A binder for this site on the tape measure chaperone has to cover greasy side chains spread over several helices, while also accommodating the polar groups of the adjoining strand and loops. The problem is one of filling space without crowding it or burying polar atoms that have no partner.

The target sequence was: MAAKFKLVPAGTFELPILITTVGQEKPTPLKFTFKRMPLTELKDKQDEMVKRVQALDEQYKAQKLSTVEDSVLQYPIMADFVMEIASGWELQHEFNRENLITLFDNYPTAFTAISVGYQAELWRLRQKP

The starting design, a 63-residue minibinder, was: MLDEFLQYLMRMARRRLAALESSGDPGLRALARQLREQYKILRRLWREMEREERRARRRRRRR

The predicted pose of the binder on its target:
Amino acid sequence: MAAKFKLVPAGTFELPILITTVGQEKPTPLKFTFKRMPLTELKDKQDEMVKRVQALDEQYKAQKLSTVEDSVLQYPIMADFVMEIASGWELQHEFNRENLITLFDNYPTAFTAISVGYQAELWRLRQKP
Amino acid sequence: MLDEFLQYLMRMARRRLAALESSGDPGLRALARQLREQYKILRRLWREMEREERRARRRRRRR
């Protein structure tokens, strides 16, 4: 009997995300539990996040913020996005907005690593035989 | 066309690399290295997405 086809696949998947910080020579894997979703849904969430960043940039344009200041203002937007695409991580700390902000503040490469890893897994780039 | 999310990630990586390089702090080498590796991955994703979009456009135009 062939495997049952699912028009809308449900569920989650785990993916180790390689992250480093100041003074750490080798990246450390941090395993996240991600939500499987249709590509159109992911695109909508990505577009909403970008609109929030653009609105933030416009709001603070006259203040001419530094790169660090801009990054700190974006942490809540980044955390909200990760909360929408993932449901957990392997850390004993609670998976929530505040702890994600703490992650981004201590691990500058984390958000990009999470976002790239998730998109690559859902996109065909990571499904090569 | 434009994947604004990937463009956002690439801009963020470039700005952070520029800030790290202007600081001159040798303790930041591993962080800068990972940012450069992330930028390479982002460019690869960008190229693959553009290739896929061009194929879809060619299919529609032939109809």

All structures and effects on binding described here were computed by a structure prediction model, and are plausible estimates rather than measurements.

The binder laid two helices against the target. Each design was made from, and compared with, the best one so far, called the template. All mutations were in the binder, and target residues are identified as such.

## Design 1: position 4

According to the model, glutamate 4 to proline likely had no effect on binding. Both side chains rested against target Val50. Proline is often tolerated in the first turn of a helix, and the lost charge apparently mattered little. The starting design remained the template.

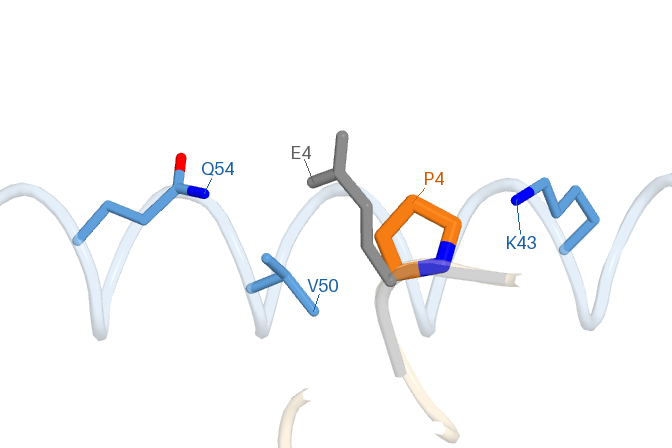
Glutamate 4 to proline near target Lys43, Val50 and Gln54, with the old side chain in gray, the new in orange and target residues in blue. Throughout, dashed lines are the polar contacts of just the one model drawn; the text counts only contacts that most of the models share.

## Design 2: positions 34, 41 and 42

The variant combining glutamine 34 to phenylalanine, isoleucine 41 to leucine and leucine 42 to phenylalanine was predicted to bind far worse. The model could not place it reliably. Gln34 had hydrogen-bonded to target Thr109 and the backbone of target Leu18 and Thr20, which a phenyl ring cannot do. Ile41 and Leu42 had both touched target Val116, so disturbed packing was another possible cause. The template was retained.

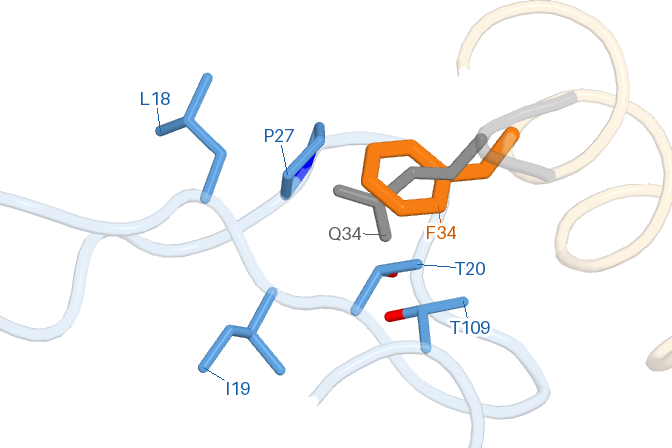
Glutamine 34 to phenylalanine, with target Leu18, Ile19, Thr20, Pro27 and Thr109.

## Design 3: positions 16 and 41

Arginine 16 to leucine with isoleucine 41 to threonine made for a better predicted binder. Arg16 had donated a hydrogen bond to the backbone of target Pro108, whereas leucine packed against that proline. Thr41 preserved the contact with target Val116, and Glu52 gained one with target Trp123. A nonpolar neighbor may have suited the proline ring better than a flexible, charged one, although the mutations were not tested separately. This design became the template.

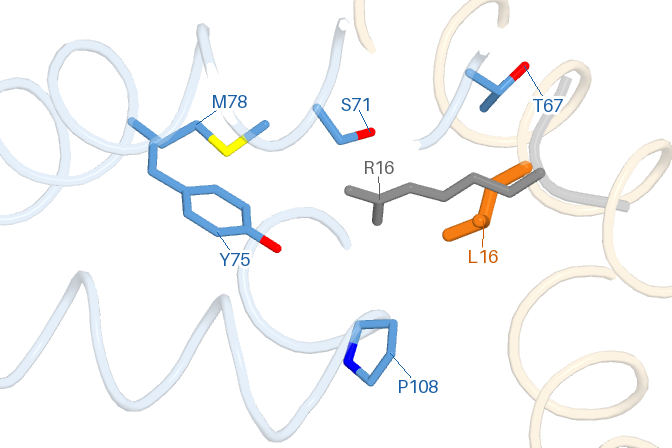
Arginine 16 to leucine, with target Thr67, Ser71, Tyr75, Met78 and Pro108.

## Design 4: positions 35 and 45

With leucine 35 to phenylalanine and leucine 45 to alanine in place, the target was predicted to be engaged far worse than by the template. Phe35 still touched target Thr109, but alanine gave up the packing of Leu45 on target Gln119, Ala120 and Trp123. Gly27, Ala30 and Leu31 also lost contacts, despite a new salt bridge from Arg11 to target Asp57. Crowding at 35, a gap at 45, or both could have been responsible. Neither mutation was kept.

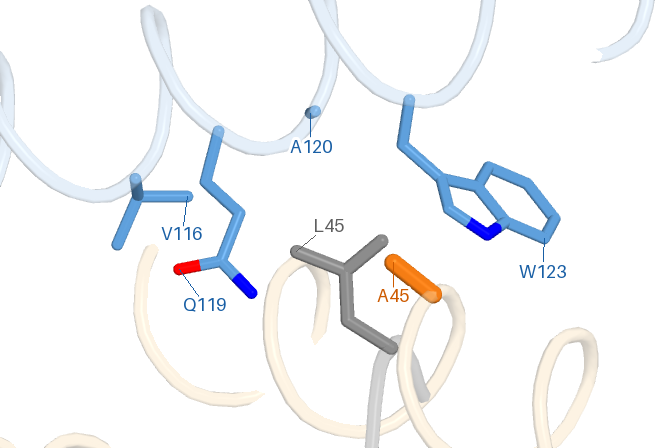
Leucine 45 to alanine, with target Val116, Gln119, Ala120 and Trp123.

## Design 5: positions 9 and 33

The model indicated that leucine 9 to threonine with arginine 33 to lysine likely diminished binding greatly. No dependable complex emerged. Leu9 had lain against target Phe111 and Ser115, and Arg33 had formed a salt bridge with target Glu25. Lysine conserves the charge, so the smaller, polar, less helix-friendly threonine was the more obvious, though unproven, suspect. The template stood.

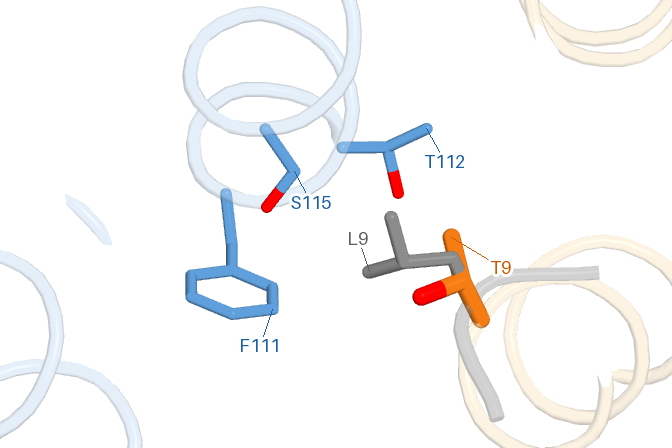
Leucine 9 to threonine, with target Phe111, Thr112 and Ser115.

## Design 6: position 16

The leucine 16 to phenylalanine variant was expected to bind the target worse. The ring left target Pro108 and lay against target Thr67 instead, suggesting that it did not fit the space leucine had occupied. New contacts elsewhere, including Met12 with target Met78, did not compensate. Leu16 was retained.

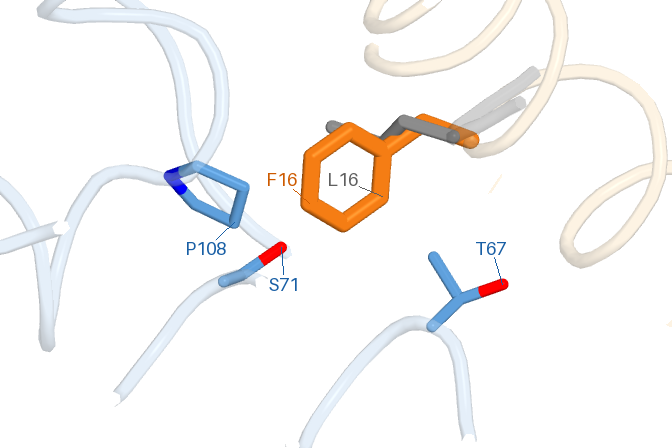
Leucine 16 to phenylalanine, with target Thr67, Ser71 and Pro108.

## Design 7: position 35

Leucine 35 to tyrosine made for a far worse binder in the prediction. Tyrosine maintained the contact with target Thr109 and added a hydrogen bond to target Thr112, but the binder shifted. Gly27, Leu28 and Ala30 lost their hold on the target loop spanning Val22 to Glu25. The bulky ring probably displaced the helix, at a cost the new contacts could not repay. The mutation was discarded.

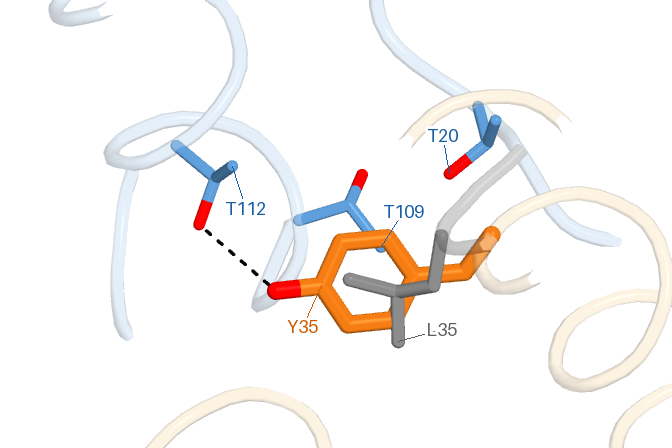
Leucine 35 to tyrosine, with target Thr20, Thr109 and Thr112.

## Design 8: position 13

With alanine 13 to isoleucine in place, modelled engagement was better than with the template. Alanine had made no consistent contact, while isoleucine reached target Thr112, presumably filling vacant space. Met12 gained target Met78, Leu31 gained target Val22, and Gln38 hydrogen-bonded to target Thr112. Some packing by Leu9, Leu16 and Gln34 was lost in exchange. This design became the template.

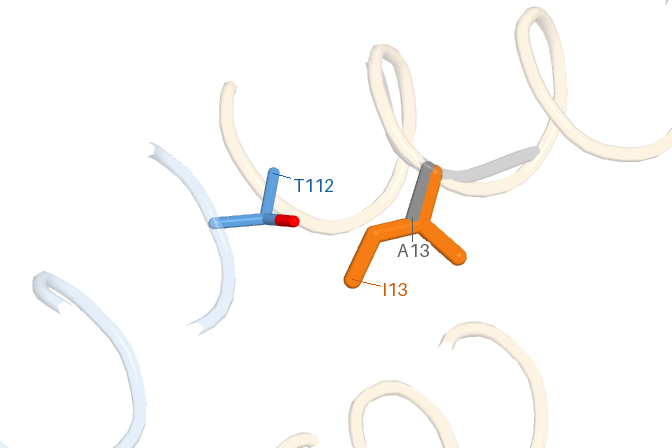
Alanine 13 to isoleucine, with target Thr112.

## Design 9: positions 4 and 8

By the model's account, glutamate 4 to leucine with tyrosine 8 to phenylalanine likely left binding about the same. Leucine packed on target Val50, which glutamate had only grazed in this template. Phe8 stayed against target Met49 and Val53 but lacked the hydroxyl that had bonded to target Gln74. Either both changes were minor or they offset each other. Neither was carried forward.

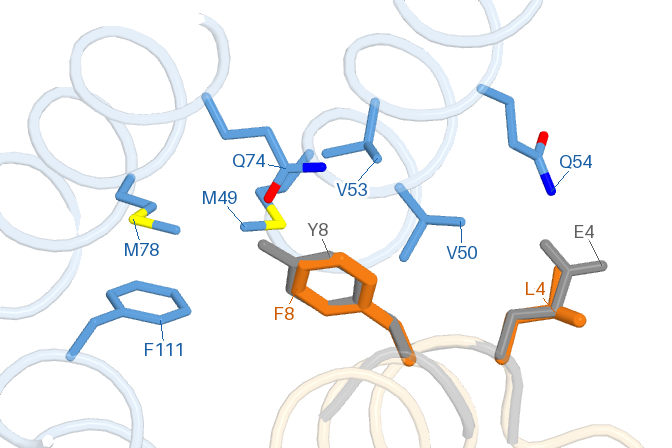
Tyrosine 8 to phenylalanine and glutamate 4 to leucine, with target Met49, Val50, Val53, Gln54, Gln74, Met78 and Phe111.

## Design 10: positions 31 and 45

The variant carrying leucine 31 to serine and leucine 45 to valine was predicted to bind about as well as the template. Leu31 had nestled among target Thr20, Thr21, Val22, Pro108 and Thr109, and serine retained almost none of this packing. Valine lost target Gln119 but still covered target Ala120 and Trp123. The contacts did not explain why so much lost packing cost so little. The template was unchanged.

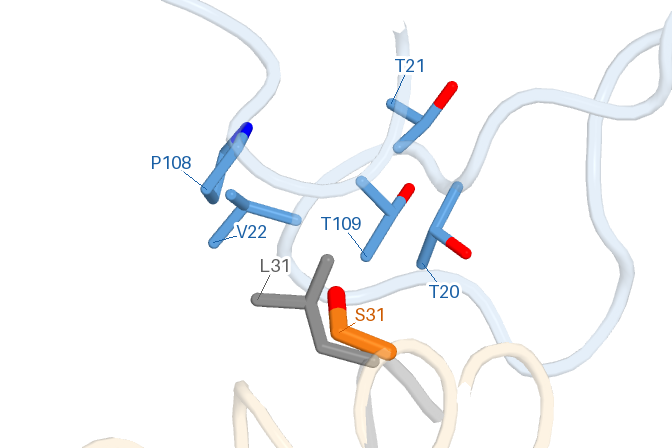
Leucine 31 to serine, with target Thr20, Thr21, Val22, Pro108 and Thr109.

## Design 11: position 30

Alanine 30 to glycine made for an essentially unchanged binder in the model. The alanine methyl group had touched target Glu25, whereas glycine only skimmed that loop. This small contact appeared dispensable, but its removal offered no advantage and Ala30 stayed.

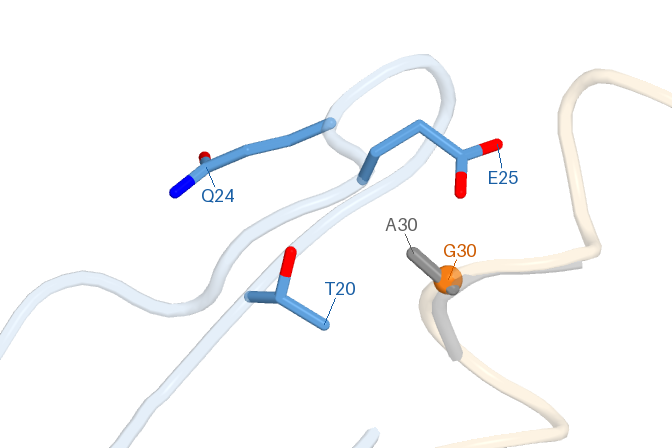
Alanine 30 to glycine, with target Thr20, Gln24 and Glu25.

## Design 12: positions 16 and 34

With leucine 16 to phenylalanine and glutamine 34 to phenylalanine, predicted engagement fell far below that of the template. Phe16 packed on target Pro108, which Leu16 had by now only brushed. Phe34 lay against target Leu18, Thr20, Pro27 and Thr109, but forfeited the hydrogen bonds to target Leu18 and Thr109. The backbone bond from Gly27 to target Gly23 also disappeared. Phe16 alone had been less damaging in an earlier template, which suggested that replacing the glutamine amide added to the penalty. Both mutations were dropped.

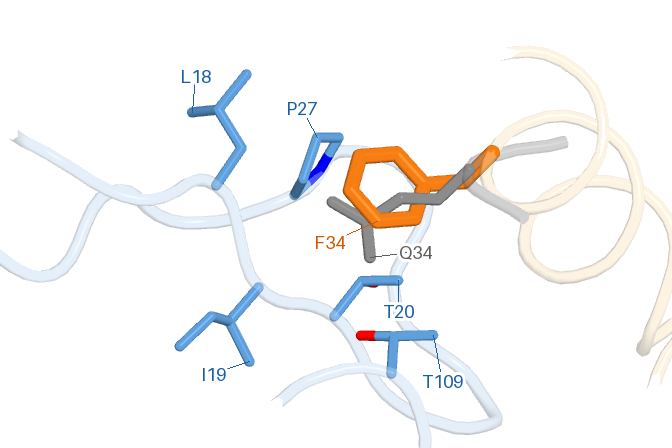
Glutamine 34 to phenylalanine, with target Leu18, Ile19, Thr20, Pro27 and Thr109.

## Design 13: position 35

From the model's output, leucine 35 to lysine likely weakened binding severely. Lysine still packed on target Thr109 and added hydrogen bonds to target Thr112 and the backbone of target Pro108, while Leu6, Ala19 and Leu31 lost contacts. As with the aromatic replacements, a longer side chain seemed to fit poorly, and confining a charge may have added to the cost. The template was retained.

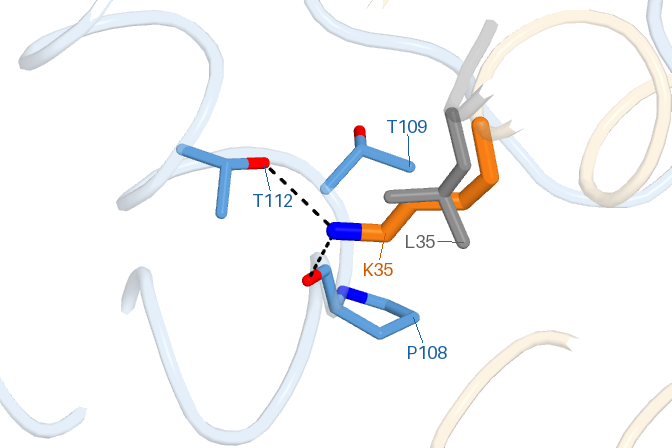
Leucine 35 to lysine, with target Pro108, Thr109 and Thr112.

## Design 14: positions 20, 35 and 45

The variant combining leucine 20 to phenylalanine, leucine 35 to alanine and leucine 45 to valine was predicted to bind better. Leu20 had lacked a stable contact, but phenylalanine reached target Pro108 and Thr109. Ala35 withdrew from target Thr109, and Val45 kept target Ala120 and Trp123 while losing target Gln119. Shrinking position 35 may have made room for the ring to cover that loop from the first helix, though no mutation was isolated. This design became the template.

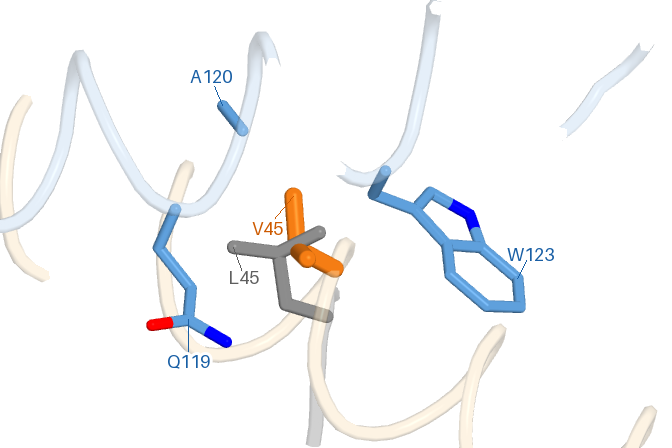
Leucine 45 to valine, with target Gln119, Ala120 and Trp123.

## Design 15: positions 8, 20 and 52

Tyrosine 8 to leucine, phenylalanine 20 to valine and glutamate 52 to phenylalanine together made for a worse predicted binder. Leu8 packed on target Met49, Val50 and Val53 but could not bond to target Gln74. Val20 no longer reached target Pro108 and Thr109, although Leu16 picked up both, and Phe52 lost the contact with target Trp123. Each mutation removed an interaction, so the cause could not be assigned. None was kept.

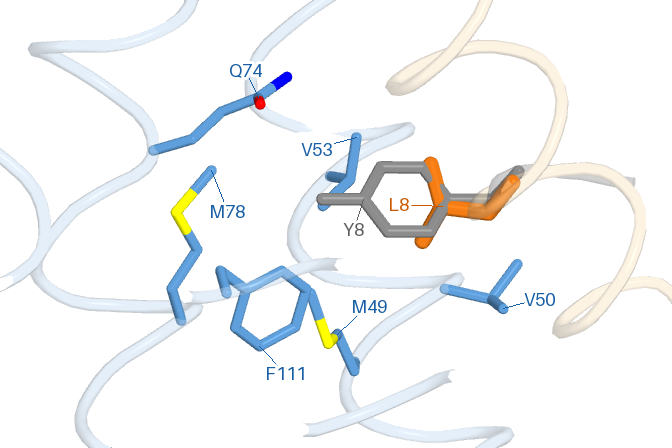
Tyrosine 8 to leucine, with target Met49, Val50, Val53, Gln74, Met78 and Phe111.

## Design 16: positions 4, 9 and 49

With glutamate 4 to aspartate, leucine 9 to isoleucine and methionine 49 to leucine, the target was expected to be engaged worse than by the template. The contacts offered no explanation. Asp4 still touched target Val50, Leu49 still touched target Trp123, and Ile9 added target Phe111 to its contact with target Ser115. The lower helix propensities of aspartate and isoleucine were one possible factor. The template stood.

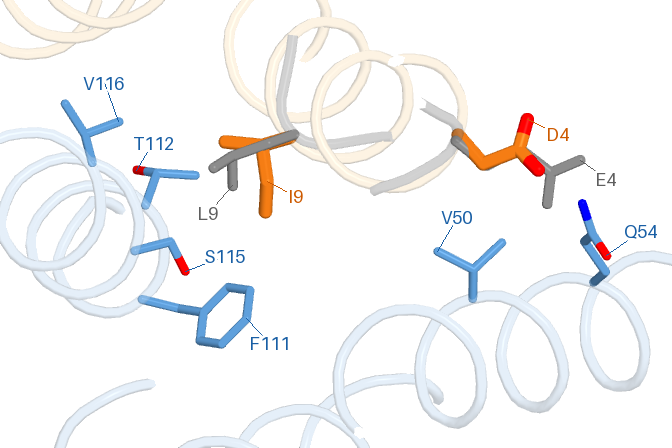
Leucine 9 to isoleucine and glutamate 4 to aspartate, with target Val50, Gln54, Phe111, Thr112, Ser115 and Val116.

## Design 17: positions 2, 5 and 28

According to the model, leucine 2 to lysine, phenylalanine 5 to asparagine and leucine 28 to tyrosine together likely diminished binding drastically. The binding position became uncertain. Leu2 had only grazed target Lys43 and Leu28 had touched target Val22, but Phe5 had sat among target Gln46, Met49, Val50 and Phe81. Putting a small amide into that largely hydrophobic pocket was the most plausible cause, though it was not tested alone. The mutations were discarded.

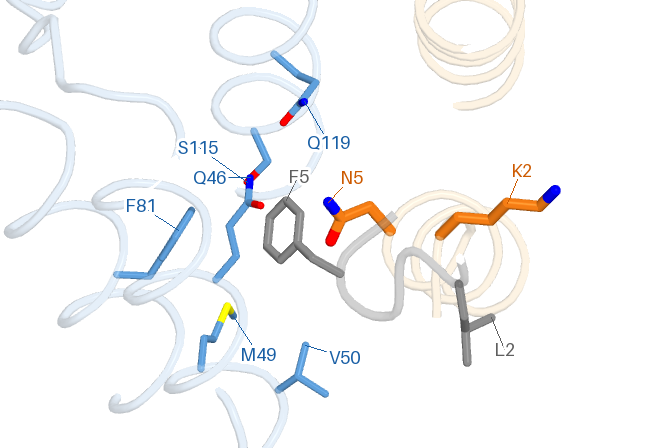
Phenylalanine 5 to asparagine and leucine 2 to lysine, laid onto the template's pose, with target Gln46, Met49, Val50, Phe81, Ser115 and Gln119.

## Design 18: positions 8 and 49

The variant with tyrosine 8 to phenylalanine and methionine 49 to glutamate was predicted to bind worse. Phe8 again kept its packing and lost the bond to target Gln74. Glu49 remained against target Trp123 and gained a salt bridge with target Arg126. Since Phe8 had been tolerated in design 9, albeit alongside Leu4, the charge beside the indole ring was the likelier liability. The template was retained.

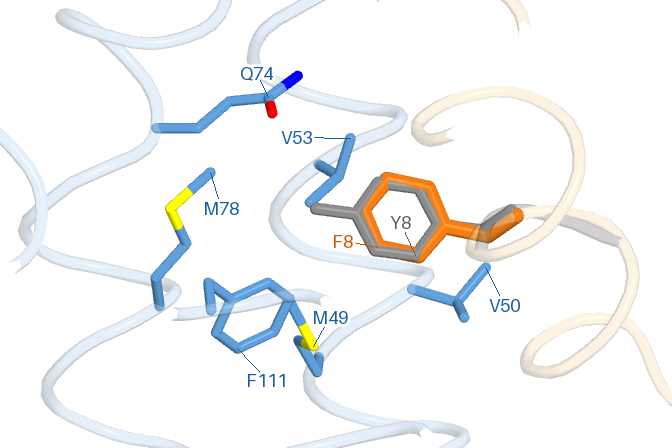
Tyrosine 8 to phenylalanine, with target Met49, Val50, Val53, Gln74, Met78 and Phe111.

## The final design and the preferences of the site

Design 14 was the best overall, with a confidently modelled interface and far better predicted binding than the start. It carried Ile13, Leu16, Phe20, Ala35, Thr41 and Val45.

Its sequence was: MLDEFLQYLMRMIRRLLAAFESSGDPGLRALARQAREQYKTLRRVWREMEREERRARRRRRRR

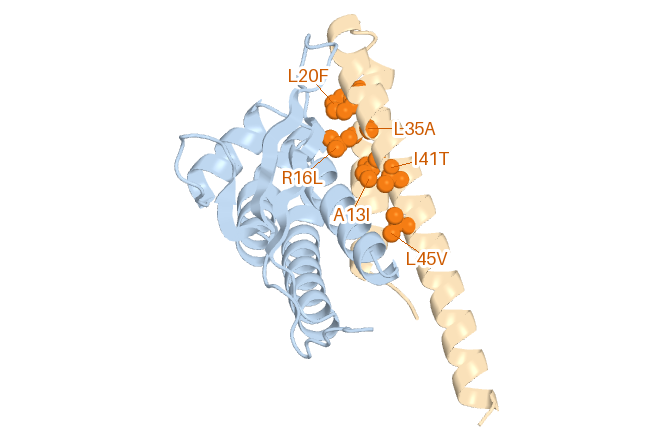
The final complex, with the target in pale blue, the binder in pale orange and side chains that differ from the start as orange spheres.

On the first helix, the predictions favored hydrophobic coverage: Phe5 in the pocket by target Phe81, an aromatic ring at 8 over target Met49 and Val53, Leu9 by target Ser115, and Phe20 over target Pro108 and Thr109. The clearest single gain came from Ile13 against target Thr112. Leucine was preferred to phenylalanine at 16. Met12 against target Met78 and Phe111, and the salt bridge from Arg15 to target Asp70, were present but never varied.

On the second helix, the predictions favored an amide at 34, bonding to target Thr109 and the backbone of target Leu18, and a small residue at 35 when paired with Phe20. The untested Gln38 supplied further hydrogen bonds. Thr41 and Leu42 covered target Val116, while valine or leucine at 45 and methionine at 49 suited target Trp123. Positions 4, 30 and 31 appeared more forgiving.

The predictions argued against long or aromatic side chains at 35 and, less directly, against phenylalanine at 34, polar residues at 5 or 9, and alanine at 45. Added hydrogen bonds and salt bridges did not rescue side chains that appeared to fit poorly.